The target was 8-oxo-dGTP diphosphatase.

Target sequence: MENKAALIILYDREKKFLLQHRTKDAAVLPDYWAFFGGGMKKGETPEDAVRRETYEELNYRLQAPQFFTEQDFNTDAIEGHMYVYIEAFDGSKSALKLQEGQGWGWYKASEIDKLKMIDYDRQLIRSIDRYLVEKTDANYGKRFNPDC

Starting minibinder sequence: SSSSSSSEEEAAREFDKNASDLIIFLLQLLSEVEKDGDEGEEAEELIAKIKTAMELLQQGGETDDPRRKAELSRQVSELFKEVMEAYDARKAQQ

Folding the sequences together gives this model.
Amino acid sequence: MENKAALIILYDREKKFLLQHRTKDAAVLPDYWAFFGGGMKKGETPEDAVRRETYEELNYRLQAPQFFTEQDFNTDAIEGHMYVYIEAFDGSKSALKLQEGQGWGWYKASEIDKLKMIDYDRQLIRSIDRYLVEKTDANYGKRFNPDC
Amino acid sequence: SSSSSSSEEEAAREFDKNASDLIIFLLQLLSEVEKDGDEGEEAEELIAKIKTAMELLQQGGETDDPRRKAELSRQVSELFKEVMEAYDARKAQQ
Repeated sequence: MENKAALIILYDREKKFLLQHRTKDAAVLPDYWAFFGGGMKKGETPEDAVRRETYEELNYRLQAPQFFTEQDFNTDAIEGHMYVYIEAFDGSKSALKLQEGQGWGWYKASEIDKLKMIDYDRQLIRSIDRYLVEKTDANYGKRFNPDC
Repeated sequence: SSSSSSSEEEAAREFDKNASDLIIFLLQLLSEVEKDGDEGEEAEELIAKIKTAMELLQQGGETDDPRRKAELSRQVSELFKEVMEAYDARKAQQ
């Protein structure tokens, strides 16, 4: 049986990332900070999954989710696959509505070392942050050069 | 069935809702532990617990019996608690 999940990471203009703080009695990763998203349904594309999950969890409709990376997690017996999407969030943060009560917050990559997170998630945030910095530099250079 | 919704049927629905997420998280933990250089009895025990939890989750996905799913859900919850306690202890030593 294939196990597929899709994650969504929203970031603001200051490159703060939206994270969920799981409750201390949560069944999965209690008291950890983690991403939004979840398992894909049969026949669902990864993009469909992040649009569904974001609406269900935050009452927010993604505007332009961008594929960032994917990862295989395979053993001899079990296959797992994860897709990662990002989106620049320009809306009102107060308009986001948690459907079930959990703590959440917006954090820069420089602020996550104090948070209880698994190492994979820390590295993913750092990779996204690096990409965003390089993308900003590339876009600035394009303003001085013709597009190809 | 002639019976009304039971706690077993509710537990079975929660199992189906969370199973894929749990498997993905367990696979992430397994990858991390194996990457750390998988030495010693404590690491082998943690890996075995992770693998057992994933096997139980697969069995739950293969049955339509709410009583069986509820039983598997309880076993997975206990194992996952043990997994997270061991993982937290491991990270505290690093």

All structures here, and every rise or fall in binding, came from computation and were not checked by experiment.

The first design combined Q28H and E32D in the binder's first helix, and predicted affinity decreased. Gln28 had rested against the target's Phe73 and Ile118, whereas histidine met Phe73, Met82 and Tyr120. The shorter Asp32 gave up glutamate's contact with target Asp119 and hydrogen-bonded to the backbone of Tyr120. Since the mutations came together, neither could be blamed alone. The starting sequence remained the template, the design on which the next mutation was made.

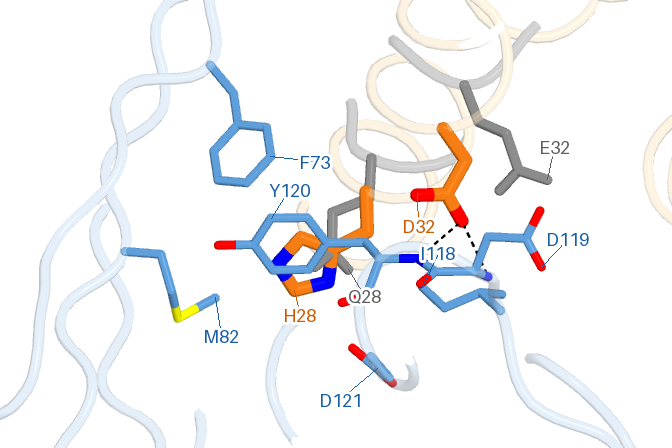
Q28H and E32D near target Phe73, Met82 and Ile118 through Asp121, with old side chains in gray, new ones in orange and target residues in blue. The close-ups each come from a single predicted structure, whose polar contacts are dashed; some don't hold up in repeat predictions, and the text doesn't count them.

L22F, also in the first helix, left predicted affinity about the same. Leucine had touched Val28 in a target loop, and phenylalanine reached both Val28 and Ala27, while the binder's Asp21 also met Val28. Extra contact along this loop apparently offered little, and the mutation was not kept.

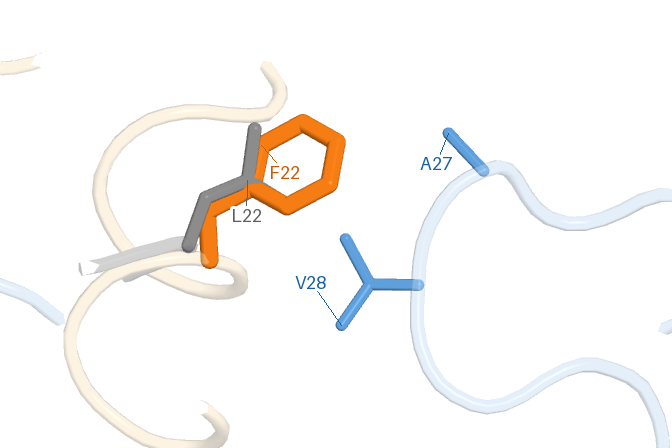
L22F beside target Ala27 and Val28.

L29I was predicted to be harmless, though no improvement. The binder's Leu29 had only grazed target Ile118, and isoleucine made no lasting contact, while the binder's Asn18 picked up target Val28. Position 29 probably had little to lose, and the template kept leucine.

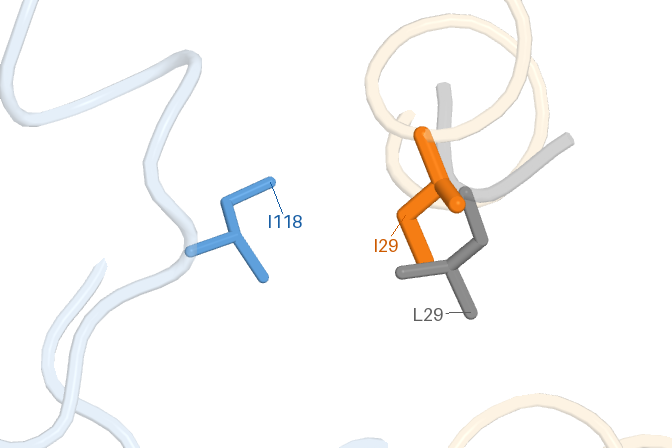
L29I with target Ile118.

With I23A, predicted affinity increased. Both isoleucine and alanine lay against Asn3 on a target strand, and the gains appeared in the binder's second helix, where Met54 reached target Thr75 and Gln58 reached Ala77. Trimming a bulky, branched side chain may have let that helix settle closer to the target loop. This design became the template.

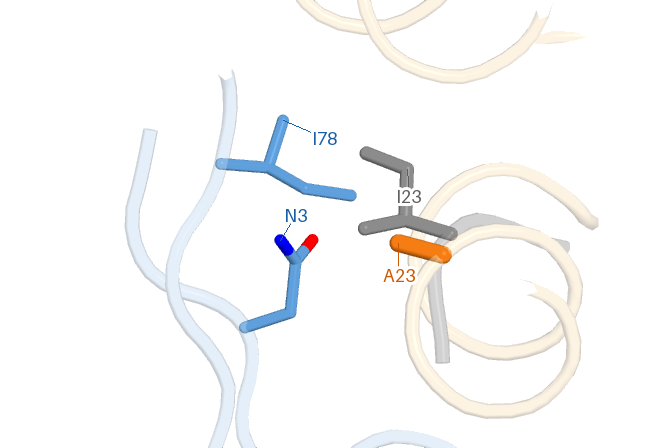
I23A near target Asn3 and Ile78.

Y87A, in the third helix, lowered predicted affinity. The tyrosine had leaned on target Ile118 and hydrogen-bonded to the backbone of Asp119, and alanine did neither. A methyl group presumably could not span the gap that the ring and its hydroxyl had bridged, so Tyr87 stayed.

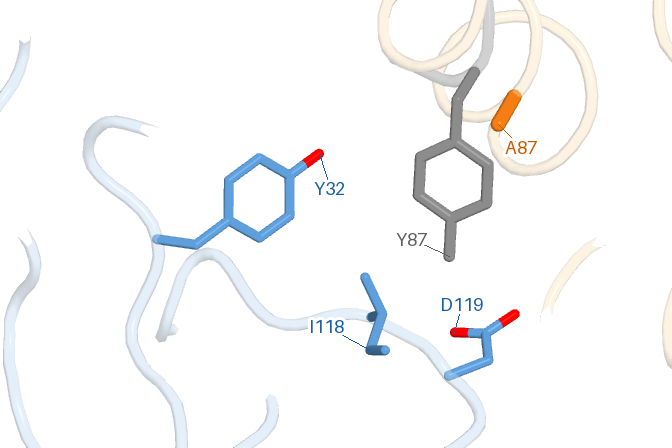
Y87A with target Tyr32, Ile118 and Asp119.

The next design paired L27Y in the first helix with F80I in the third, and predicted affinity hardly changed. Leu27 had touched target Phe73 and Ile78, but tyrosine held only Phe73. Position 80 traded contact with target Pro30 for a faint brush with Ala27. Meanwhile the binder's Ile24 moved from target Asn3 and Gly80 to Phe73 and Met82. Gains and losses may have cancelled, and neither mutation was carried forward.

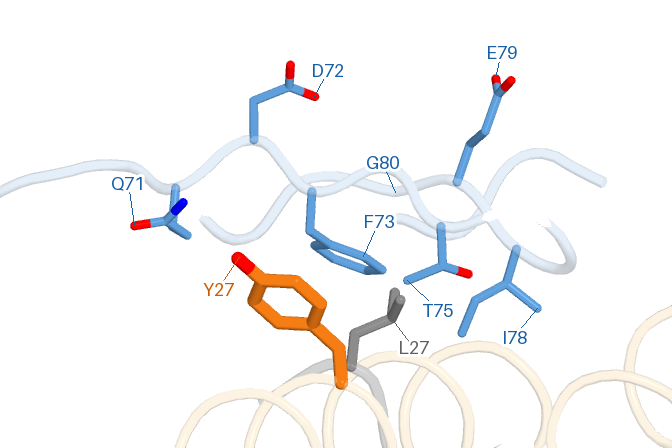
L27Y among target residues including Phe73, Thr75, Ile78 and Gly80.

Predicted affinity was much lower with E32A. In the template, the binder's Glu32 lay against target Asp119 and hydrogen-bonded to the backbone of Tyr120. Alanine lost both interactions, and other contacts went too, including that of binder Ser31 with target Phe73. An acid next to Asp119 might look like a liability, but carboxylates are good acceptors for backbone NH groups, and that bond probably outweighed the repulsion. Glu32 was retained.

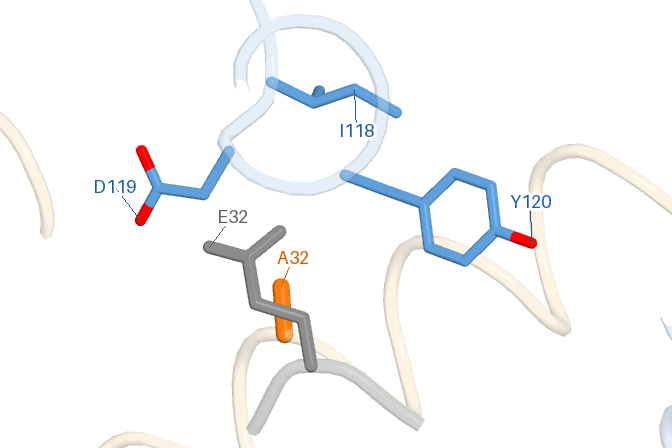
E32A beside target Ile118, Asp119 and Tyr120.

Y87V was predicted to be harmful. Like alanine, valine lost both the contact with target Ile118 and the hydrogen bond to the Asp119 backbone, and the binder's Phe80 also left target Pro30. A small hydrophobic side chain thus seemed insufficient at a position that called for reach, and the template was unchanged.

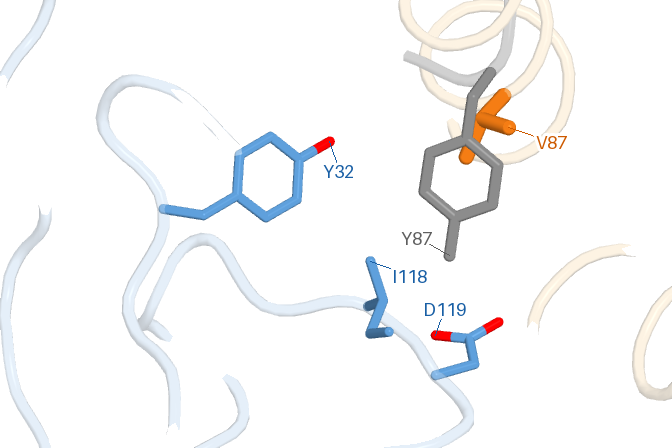
Y87V with target Tyr32, Ile118 and Asp119.

L27R brought a large decrease in predicted affinity. Arginine touched target Phe73 and Thr75 and hydrogen-bonded to the Phe73 backbone, but gave up leucine's contact with Ile78. The binder's Glu32 also lost its bond to target Tyr120. Tyrosine had given up Ile78 at little apparent cost, albeit alongside F80I, so the likelier problem was placing a charge on a hydrophobic patch. Leucine stayed.

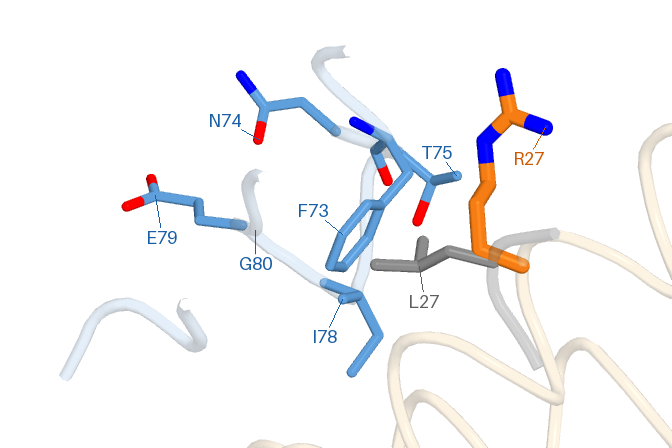
L27R among target residues including Phe73, Asn74, Thr75 and Ile78.

M54R, in the second helix, also reduced predicted affinity sharply and was discarded. Methionine had nestled against target Thr75 and Ile78, while arginine kept only Ile78. Binder Gln58 lost its hydrogen bond to the target's Ala77 backbone, and binder Phe25 came away from Ile118. A flexible, nonpolar side chain probably fitted this loop better than a bulky, charged one.

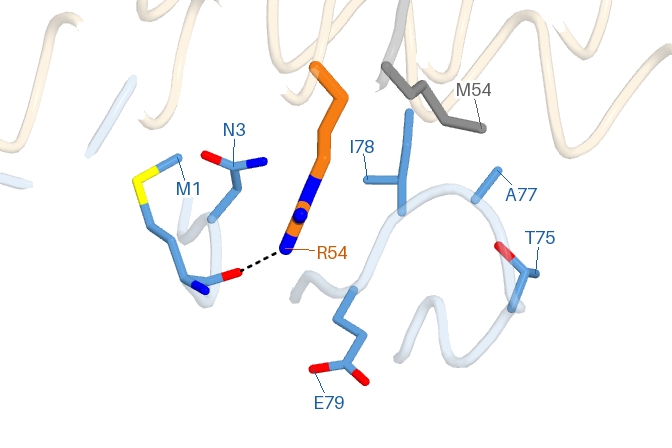
M54R near target Asn3, Thr75, Ala77 and Ile78.

Q28E and F80L were made together, and predicted affinity was higher. The binder's Glu28 kept glutamine's contacts with target Phe73 and Tyr120, although its negative charge now sat near Asp121. Leu80 lost the contact phenylalanine had made with target Pro30 and only skimmed Ala27. These contacts did not explain the gain, and neither mutation could be credited separately. Both joined I23A in the new template.

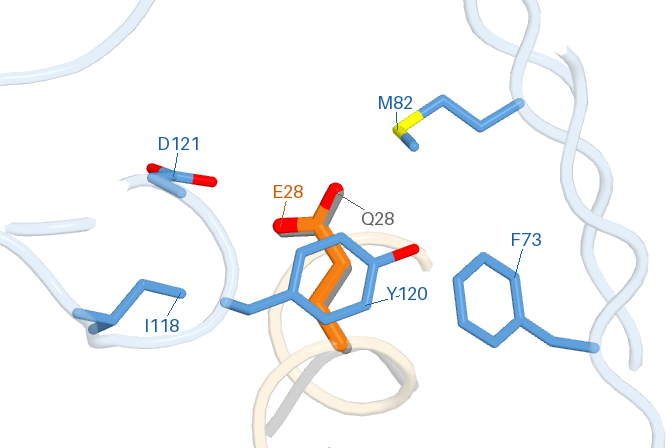
Q28E with target Phe73, Met82, Ile118, Tyr120 and Asp121.

F25Y, in the first helix, made little difference to predicted affinity. Phenylalanine had touched target Val28, Leu29 and Ile118, and tyrosine kept Val28 and Leu29. The binder's Glu28 and Leu29 took up contact with Ile118, though Glu28 left Phe73. The added hydroxyl seemed to rearrange the packing without finding a hydrogen-bond partner, and Phe25 was retained.

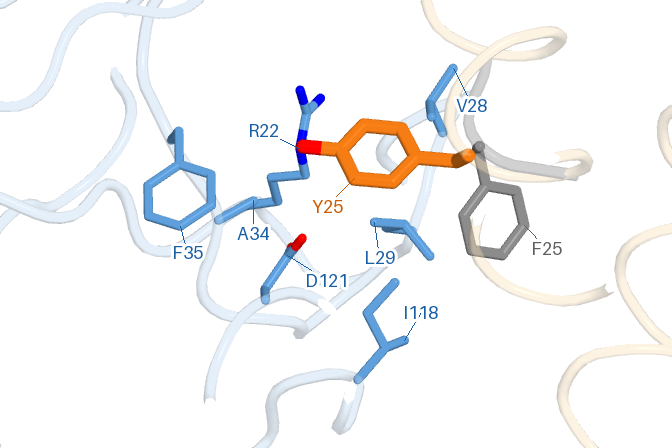
F25Y among target residues including Arg22, Val28, Leu29 and Ile118.

In the second helix, Q58K was predicted to be neutral. Lysine still lay against target Ala77 but lacked glutamine's hydrogen bond to its backbone. That bond was therefore probably worth little, as is common where water can replace a partner. The template kept glutamine.

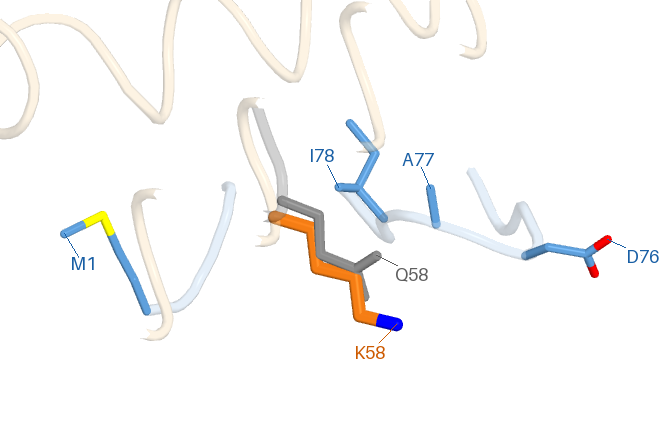
Q58K near target Met1, Asp76, Ala77 and Ile78.

Predicted affinity was essentially unchanged by N18Y, in the first helix. Asparagine and tyrosine each touched only target Ala27. The larger ring apparently found no additional surface to cover, and it was not adopted.

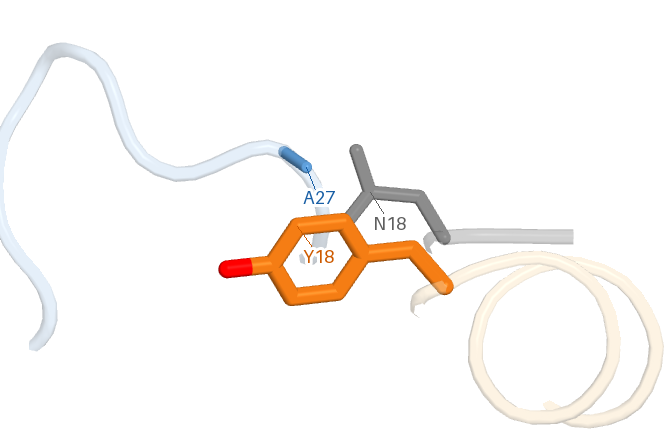
N18Y beside target Ala27.

When D21Y and E32Q were combined, predicted affinity decreased steeply. Asp21 had hydrogen-bonded to the backbone of target Gly39. Tyrosine instead reached Leu7, Leu29, Ala34 and Ile118, and bonded to Asp121 and the Phe35 backbone. The binder sat differently, however, with Ala23 and Ile24 leaving target Asn3, and Gln32 had none of glutamate's bonds to the Asp119 and Tyr120 backbone. The E32A result made that loss a plausible cause, although tyrosine could also have displaced the helix. Neither mutation was kept, despite tyrosine's many new contacts.

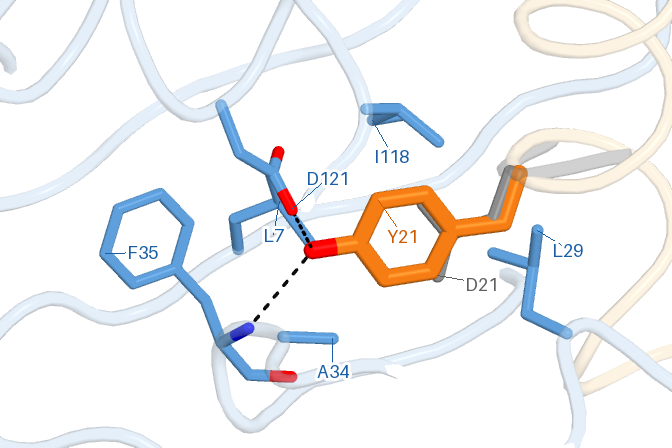
D21Y among target Leu7, Leu29, Ala34, Phe35, Ile118 and Asp121, with the old binder overlaid on the new pose.

L30V, in the first helix, left predicted affinity roughly level. Leucine had been just within reach of target Thr75, whereas valine met Phe73 and Ile78 as the binder repositioned. Binder Ser20 replaced Asp21 in bonding to the target's Gly39 backbone, and Lys17 formed a salt bridge with target Glu57, but Ala23 and Ile24 lost Asn3. This looked like an even exchange, and the template stood.

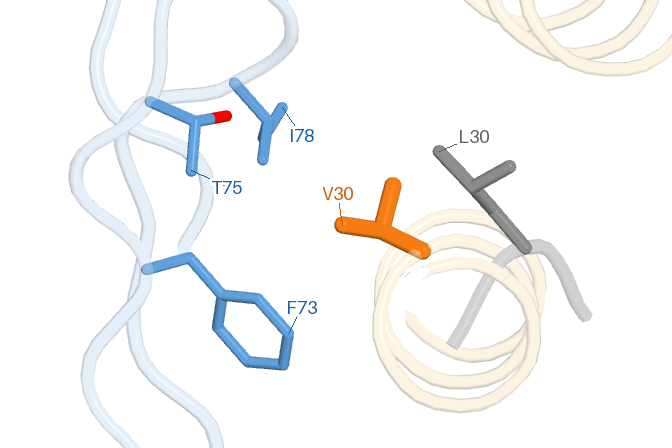
L30V with target Phe73, Thr75 and Ile78.

With M54Y, predicted affinity was lower. Tyrosine kept the contact with target Ile78 and added hydrogen bonds to Asn3 and the Glu79 backbone. Like arginine, though, it lost Thr75, and the binder's Ile24 and Glu28 came away from target Gly80 and Phe73, respectively. The new bonds apparently could not make up for a poorer fit, so methionine remained.

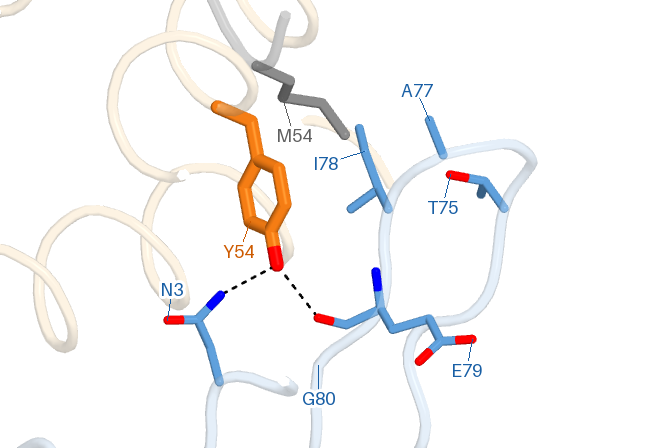
M54Y among target residues including Asn3, Thr75, Ile78 and Glu79.

The best design overall carried I23A, Q28E and F80L. Its predicted affinity was much higher than that of the starting binder, and its interface was modelled with confidence.

Final sequence: SSSSSSSEEEAAREFDKNASDLAIFLLELLSEVEKDGDEGEEAEELIAKIKTAMELLQQGGETDDPRRKAELSRQVSELLKEVMEAYDARKAQQ

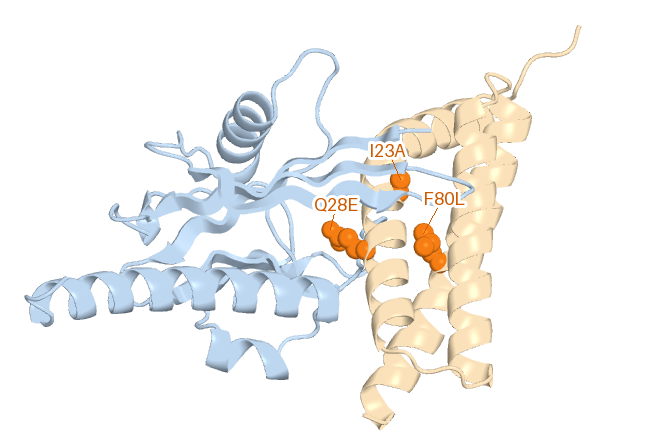
The whole final complex, with the target in pale blue, the binder in pale orange and the side chains that differ from the start as orange spheres.

Taken together, the predictions favored a binder that held two regions of this target. At the patch formed by target Phe73, Thr75 and Ile78, they favored nonpolar side chains of moderate size, namely the binder's Leu27 and Met54, with a small residue at position 23 against target Asn3. At target Ile118 through Tyr120, they favored side chains that could reach and hydrogen-bond to the backbone: glutamate at binder position 32, despite the nearby negative charge, and tyrosine at 87. Glu28 and Leu80 were favored as a pair, with their separate effects unknown.

Other binder residues supported the modelled interface without being varied. Ile24 lay on the target strands, Met84 met target Tyr32, and Asp88 and Lys91 formed salt bridges with target Lys116 and Asp119, respectively. Binder positions 18, 22, 25, 29, 30 and 58 each tolerated the substitution tried without a predicted gain.

The predictions argued against arginine at 27 or 54, tyrosine at 54, and small side chains at 87. Every design that replaced Glu32 also had lower predicted affinity, though only alanine was tested alone. Above all, they disfavored adding contacts or hydrogen bonds at the expense of the fit in those two regions.